The binding site on this acyl dehydratase from Moraxellaceae mixes aromatic and aliphatic side chains with serines and charged groups, spread over helices, loops and a stretch of strand. A binder has to fit that uneven surface while compensating any polar group it strips of water. The candidate here is a 67-residue minibinder.

Target sequence: MSQTLDIKNLSIGMKADASHLITDTDVRAFAEVSKDYNPIHLDDDYAKSTSFGRRIAHGAMVASYFSSLFATKLPGPGCIYVAQETKFKKPVFIEDTVLVEIEVVDINIERKRVFFATRCLVNDVEVLSGKAEIYIP

Starting binder sequence: GEELSPEEEALKERRARLQVEFMWLMGQAMLYIHKGDVPGHWKKYGAQVAQLVKEMAEAGMSPMMHS

The two are predicted to dock like this:
Amino acid sequence: MSQTLDIKNLSIGMKADASHLITDTDVRAFAEVSKDYNPIHLDDDYAKSTSFGRRIAHGAMVASYFSSLFATKLPGPGCIYVAQETKFKKPVFIEDTVLVEIEVVDINIERKRVFFATRCLVNDVEVLSGKAEIYIP
Amino acid sequence: GEELSPEEEALKERRARLQVEFMWLMGQAMLYIHKGDVPGHWKKYGAQVAQLVKEMAEAGMSPMMHS
């Protein structure tokens, strides 16, 4: 079982990533856990009539993958989200594969804070960008 | 410059806290979804999600971000 890295063992430039295929099953499960049942995510006929033309993933689902990376890879379990900024740039469609990336860009050891640049890509195009501040107790 | 009223500033801060908590809970949810254990997620976090969704609604937020 992985443990949260000691903040003193983190360095600017450390990175982690993960790829996720966006599936119908995951989107429907996310709708249940988030209580966001907007038909743009769930109903093909509805989505077809919109400017998107197809069902899209919840932006929150895509953004939540940063939290999963923090909790499982860098810095690991037990870290605490303090702040997040997210800019949604393009829709993510069902069956897209999303590359989720985080990179340490600053560290404040005294305050036990680590600062990350965050982004998501689909077919090498940035669909989501942002930053996050993580507390390591 | 322009200033928010105390009530507007308090609401802005509350929304920011709720958003961060929501993102953390959804990250946990995705971990459970991916290991096929949604019941385990509900057992551990279900009450917390329910309370958070209620507080977000009271703050004029929806659980959706992008749509």

All structures and effects on binding are computational predictions, and none is measured. Each trial makes one replacement in the current lead, which at first is the starting binder.

## Trial 1: M65F

M65F, in the binder's C-terminal loop, is predicted to bind about as well as the current lead. The methionine rests against target F88, whereas the phenylalanine finds no lasting partner. Elsewhere, binder I33 gains contact with target D26, and binder V53 loses target K35. The contact with F88 may be worth little, or these shifts may cancel. M65 stays.

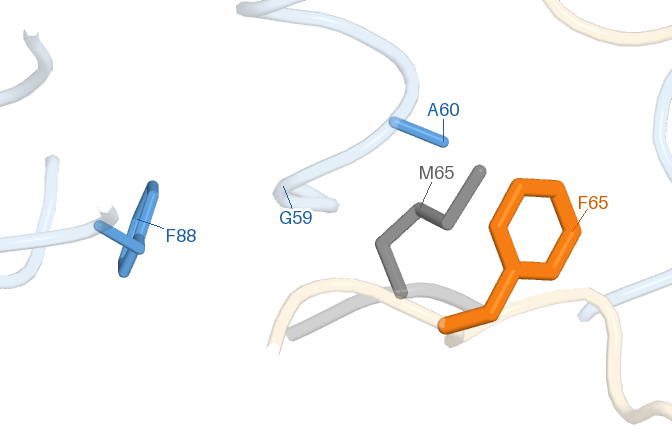
M65F with target G59, A60 and F88, showing the old side chain in gray, the new one in orange and target residues in blue. The close-ups each come from a single predicted structure, whose polar contacts are dashed; the text goes by what most predictions agree on, which may be fewer bonds.

## Trial 2: A29S

With A29S in helix 1, the binder is predicted to bind far worse. The alanine methyl sits against target V33, and the serine variant cannot be placed on the target with confidence. A likely reason is that a hydroxyl gives up water here with no hydrogen bond from valine in return. Alanine is retained.

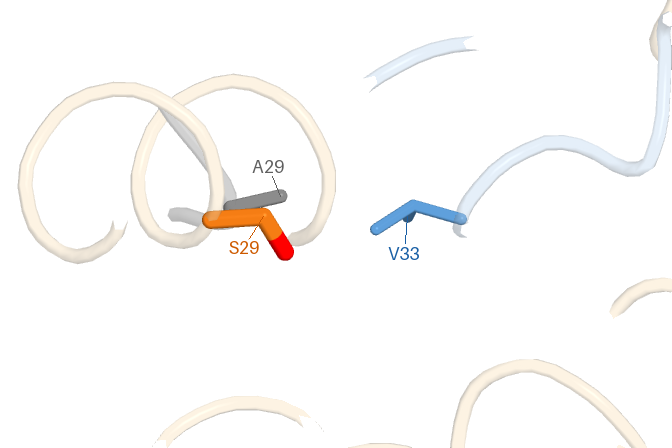
A29S beside target V33.

## Trial 3: I33Y

I33Y, a turn further along helix 1, is predicted to bind far worse than the current lead. The isoleucine lies against target A29, while tyrosine leaves the complex without a reliable arrangement. Its long, flat ring may not fit a space that suits a compact, branched side chain. The lead is unchanged.

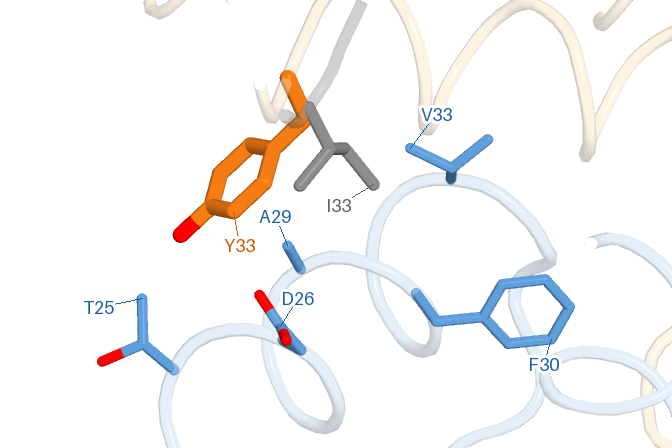
I33Y among target T25, D26, A29, F30 and V33.

## Trial 4: M26Q

The helix 1 replacement M26Q makes predicted binding far worse. Methionine nestles against target F30 and S34, and no trustworthy binding mode emerges with glutamine. The two side chains are similar in length, so the cost probably comes from burying a polar amide beside an aromatic ring. M26 is kept.

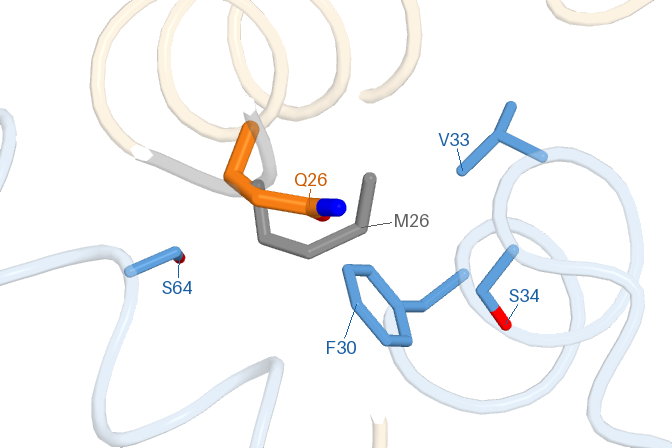
M26Q with target F30, V33, S34 and S64.

## Trial 5: W42K

W42K, in helix 2, is predicted to bind far better. The tryptophan leans on target V33 and K35, whereas lysine lies along target E32 and forms a salt bridge with it. Binder I33 also picks up target D26, and binder V53 loses target K35. Those same side shifts accompany M65F without benefit, which points to the new charge pair as the likelier source of the gain. This variant becomes the current lead.

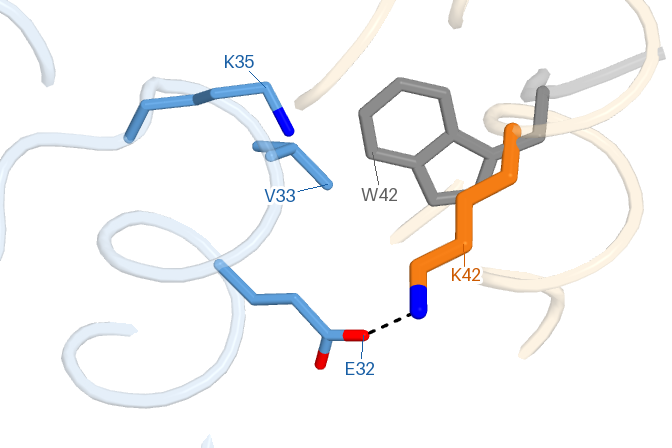
W42K alongside target E32, V33 and K35.

## Trial 6: I33H

Carrying I33H in helix 1, the design is predicted to bind worse. In the current lead, isoleucine meets target D26, A29 and F30. Histidine touches target T25, D26 and A29 and hydrogen-bonds to D26, but gives up F30. Meanwhile binder H34 loses its own hydrogen bond to D26, and binder H41 and K42 lose their close fit against target V33 and E32, respectively. The new bond seems to come at the expense of a neighbor's and of the surrounding packing. I33 remains.

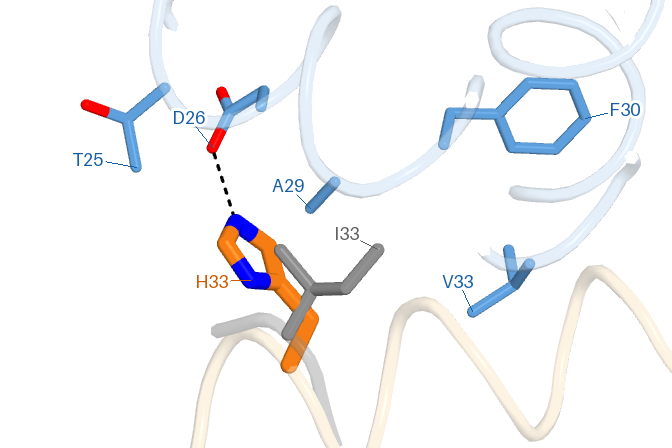
I33H amid target T25, D26, A29, F30 and V33.

## Trial 7: V20E

Predicted binding is far worse with V20E, earlier in helix 1. Valine covers Y81 and A83 on the target's strand, and glutamate keeps only A83. Binder M65 gains contact with target F88, evidently too little to compensate. Losing the aromatic contact and bringing a charge onto a largely nonpolar patch could both contribute. The replacement is dropped.

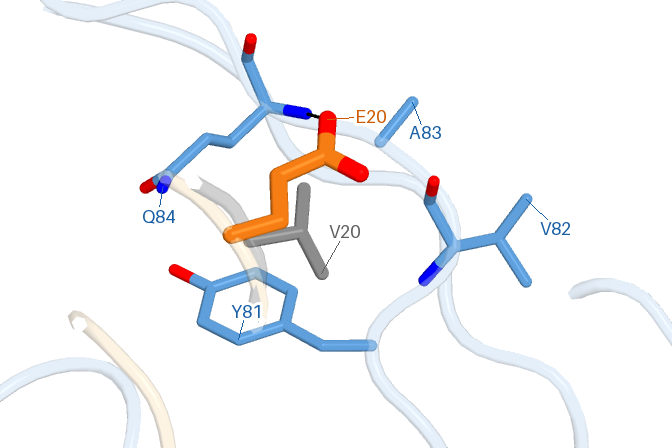
V20E next to target Y81, V82, A83 and Q84.

## Trial 8: V53L

V53L, in helix 2, is predicted to bind better than the current lead. Valine only grazes target S34, while leucine, one carbon longer in reach, settles against target K35. The hydrocarbon stem of a lysine offers nonpolar surface, and reaching it plausibly explains the gain. V53L is carried forward with W42K.

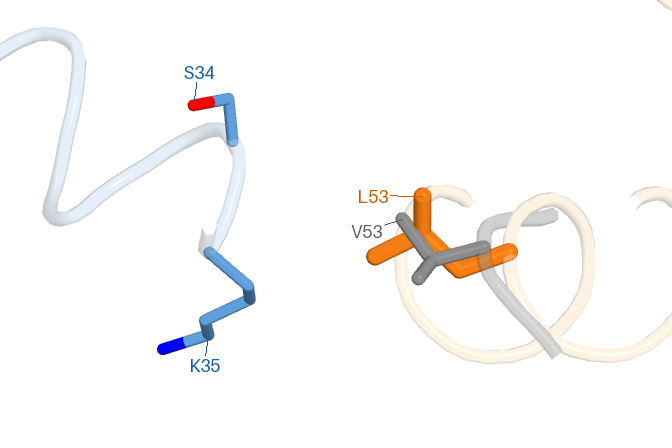
V53L near target S34 and K35.

## Trial 9: I33L

The binder with I33L in helix 1 is predicted to bind far worse. Leucine retains isoleucine's contacts with target A29 and F30 but not with D26, and binder H34 loses a hydrogen bond to target Y65. Since the two residues are isomers, shape appears to matter beyond hydrophobicity: branching close to the backbone may fill this spot while leaving H34 well placed. The lead keeps isoleucine.

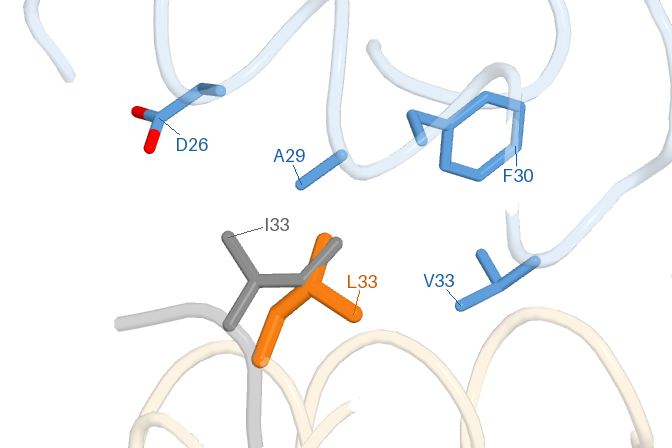
I33L with target D26, A29, F30 and V33.

## Trial 10: I33W

I33W, at the same position, gives far worse predicted binding. Where isoleucine fits against target D26, A29 and F30, tryptophan yields no dependable model of the complex. The indole is probably too bulky, consistent with a spot that selects for isoleucine's shape over that of tyrosine, histidine or leucine. It is not adopted.

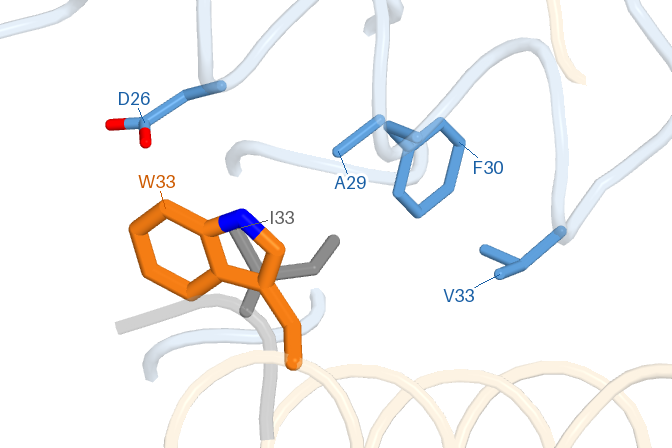
I33W and target D26, A29, F30 and V33.

## Trial 11: F22E

F22E, in helix 1, is predicted to bind worse. Both phenylalanine and glutamate merely brush target A60, and the variant even adds a hydrogen bond between the backbones of binder M64 and target A60. These contacts do not explain the loss. F22 stays in the lead.

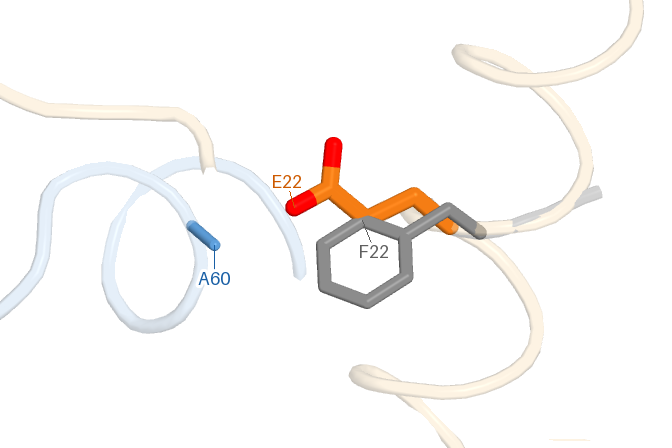
F22E beside target A60.

## Trial 12: W24S

With W24S in helix 1, predicted binding is essentially unchanged. Either side chain makes only glancing contact with target S67 and Y81, although binder M23 loses touch with Y81 in the variant. For all its size, the tryptophan seems to contribute little. The current lead stands.

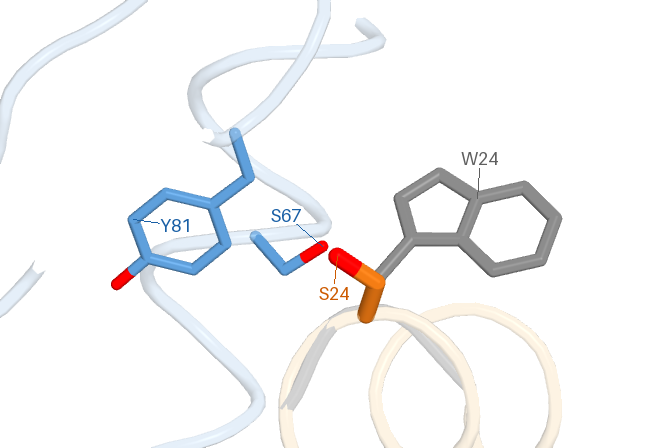
W24S near target S67 and Y81.

## Trial 13: V38N

The helix 2 variant V38N is predicted to bind far worse. Valine only skims target A29, E32 and V33, yet with asparagine the binder's placement becomes uncertain. Such light contacts hardly account for so large a loss. Asparagine is polar and a poor helix former, so it might disturb the binder's own structure. V38 is retained.

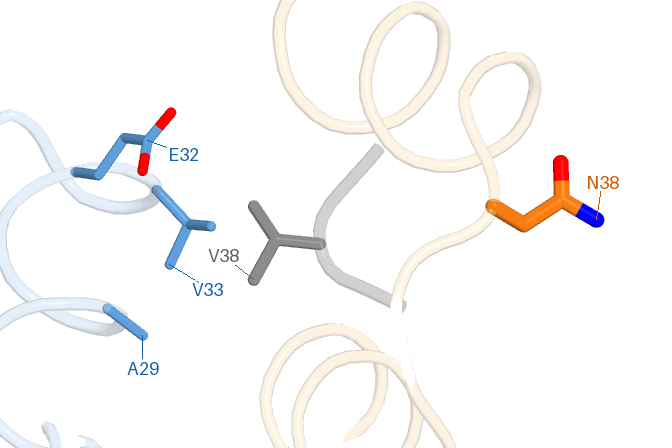
V38N with target A29, E32 and V33, with the variant superimposed on the earlier design's pose.

## Trial 14: S67E

S67E, at the binder's C terminus, is predicted to bind about the same. Serine lies at the fringe of target H41 and G59, and glutamate at the fringe of target F52 and F88. Neither engages firmly, which may be why the added charge matters so little. The lead keeps serine.

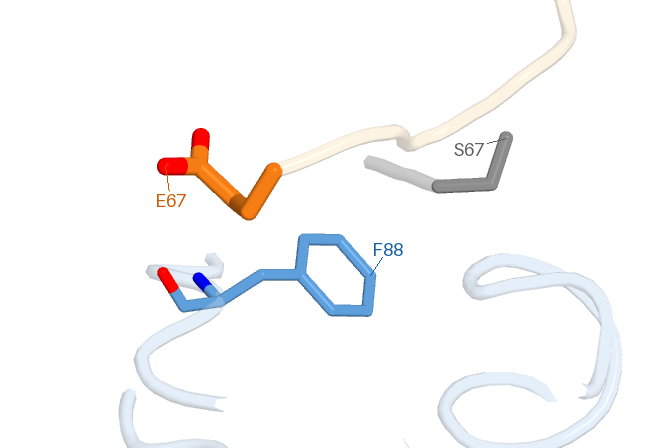
Binder S67E near target F88, with the old binder superimposed on the new pose.

## Trial 15: H41F

With H41F in helix 2, the binder is predicted to bind better. Both rings press against target V33, but the wholly nonpolar phenyl ring is presumably a better match for valine's methyl groups. Binder M23 also gains a backbone hydrogen bond to target S67 and loses contact with target Y81, so a small shift of the binder may contribute. H41F joins the current lead.

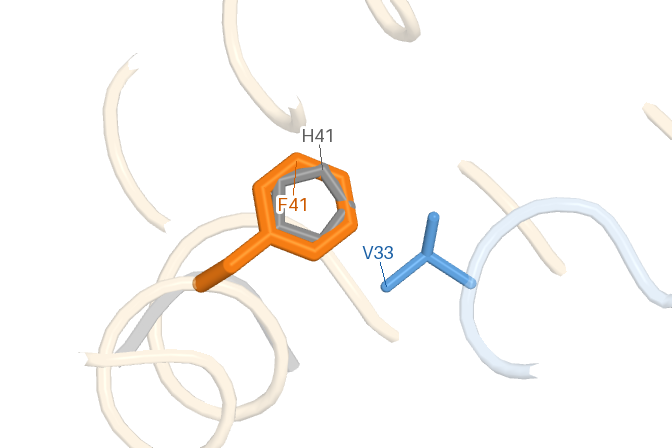
Binder H41F beside target V33.

## Trial 16: A50D

A50D, in helix 2, leaves predicted binding about where it is. Alanine has no persistent contact with the target, while aspartate forms a salt bridge with target K35. This pair may only just repay the water that its charges give up. A50 stays.

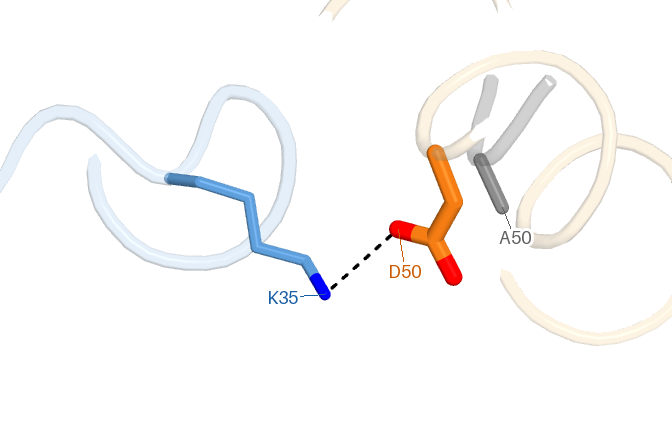
A50D next to target K35.

## The resulting design

The best design overall carries W42K, V53L and H41F, and is predicted to bind far better than the start, with a confidently modelled interface.

Final sequence: GEELSPEEEALKERRARLQVEFMWLMGQAMLYIHKGDVPGFKKKYGAQVAQLLKEMAEAGMSPMMHS

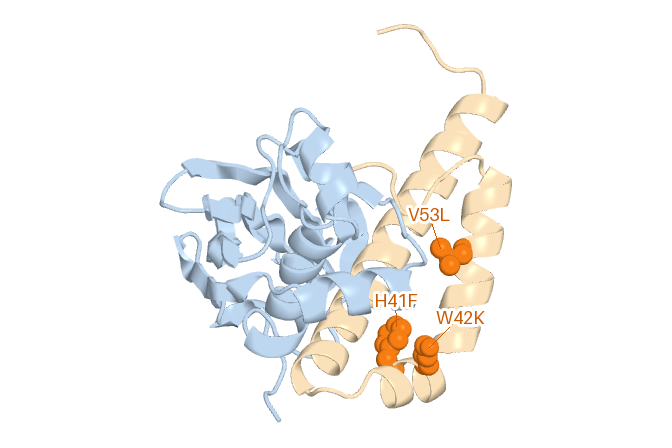
The whole final complex, with the target in pale blue, the binder in pale orange and the side chains changed by H41F, W42K and V53L as orange spheres.

## What this target wants

The predictions favor a largely nonpolar, closely fitted face on binder helix 1. Binder V20 covers target Y81 and A83, binder M26 meets target F30 and S34, and binder A29 offers a methyl to target V33. Position 33 favors isoleucine over every alternative tried. Binder M23 and M30 add nonpolar contacts, the backbone of binder G27 hydrogen-bonds to target S68, and binder H34 bonds to target D26 and Y65, though no trial tests these positions.

On helix 2, the predictions favor a nonpolar ring at 41 against target V33, a positive charge at 42 beside target E32, and leucine's reach at 53 toward target K35. The replacements tried at binder positions 24, 50, 65 and 67 make little difference, even when one adds a salt bridge.

The changes to avoid, by these predictions, are polar or charged side chains at binder positions 20, 26 and 29, a different shape at 33, and polar replacements of binder F22 and V38, which matter more than their light contacts suggest.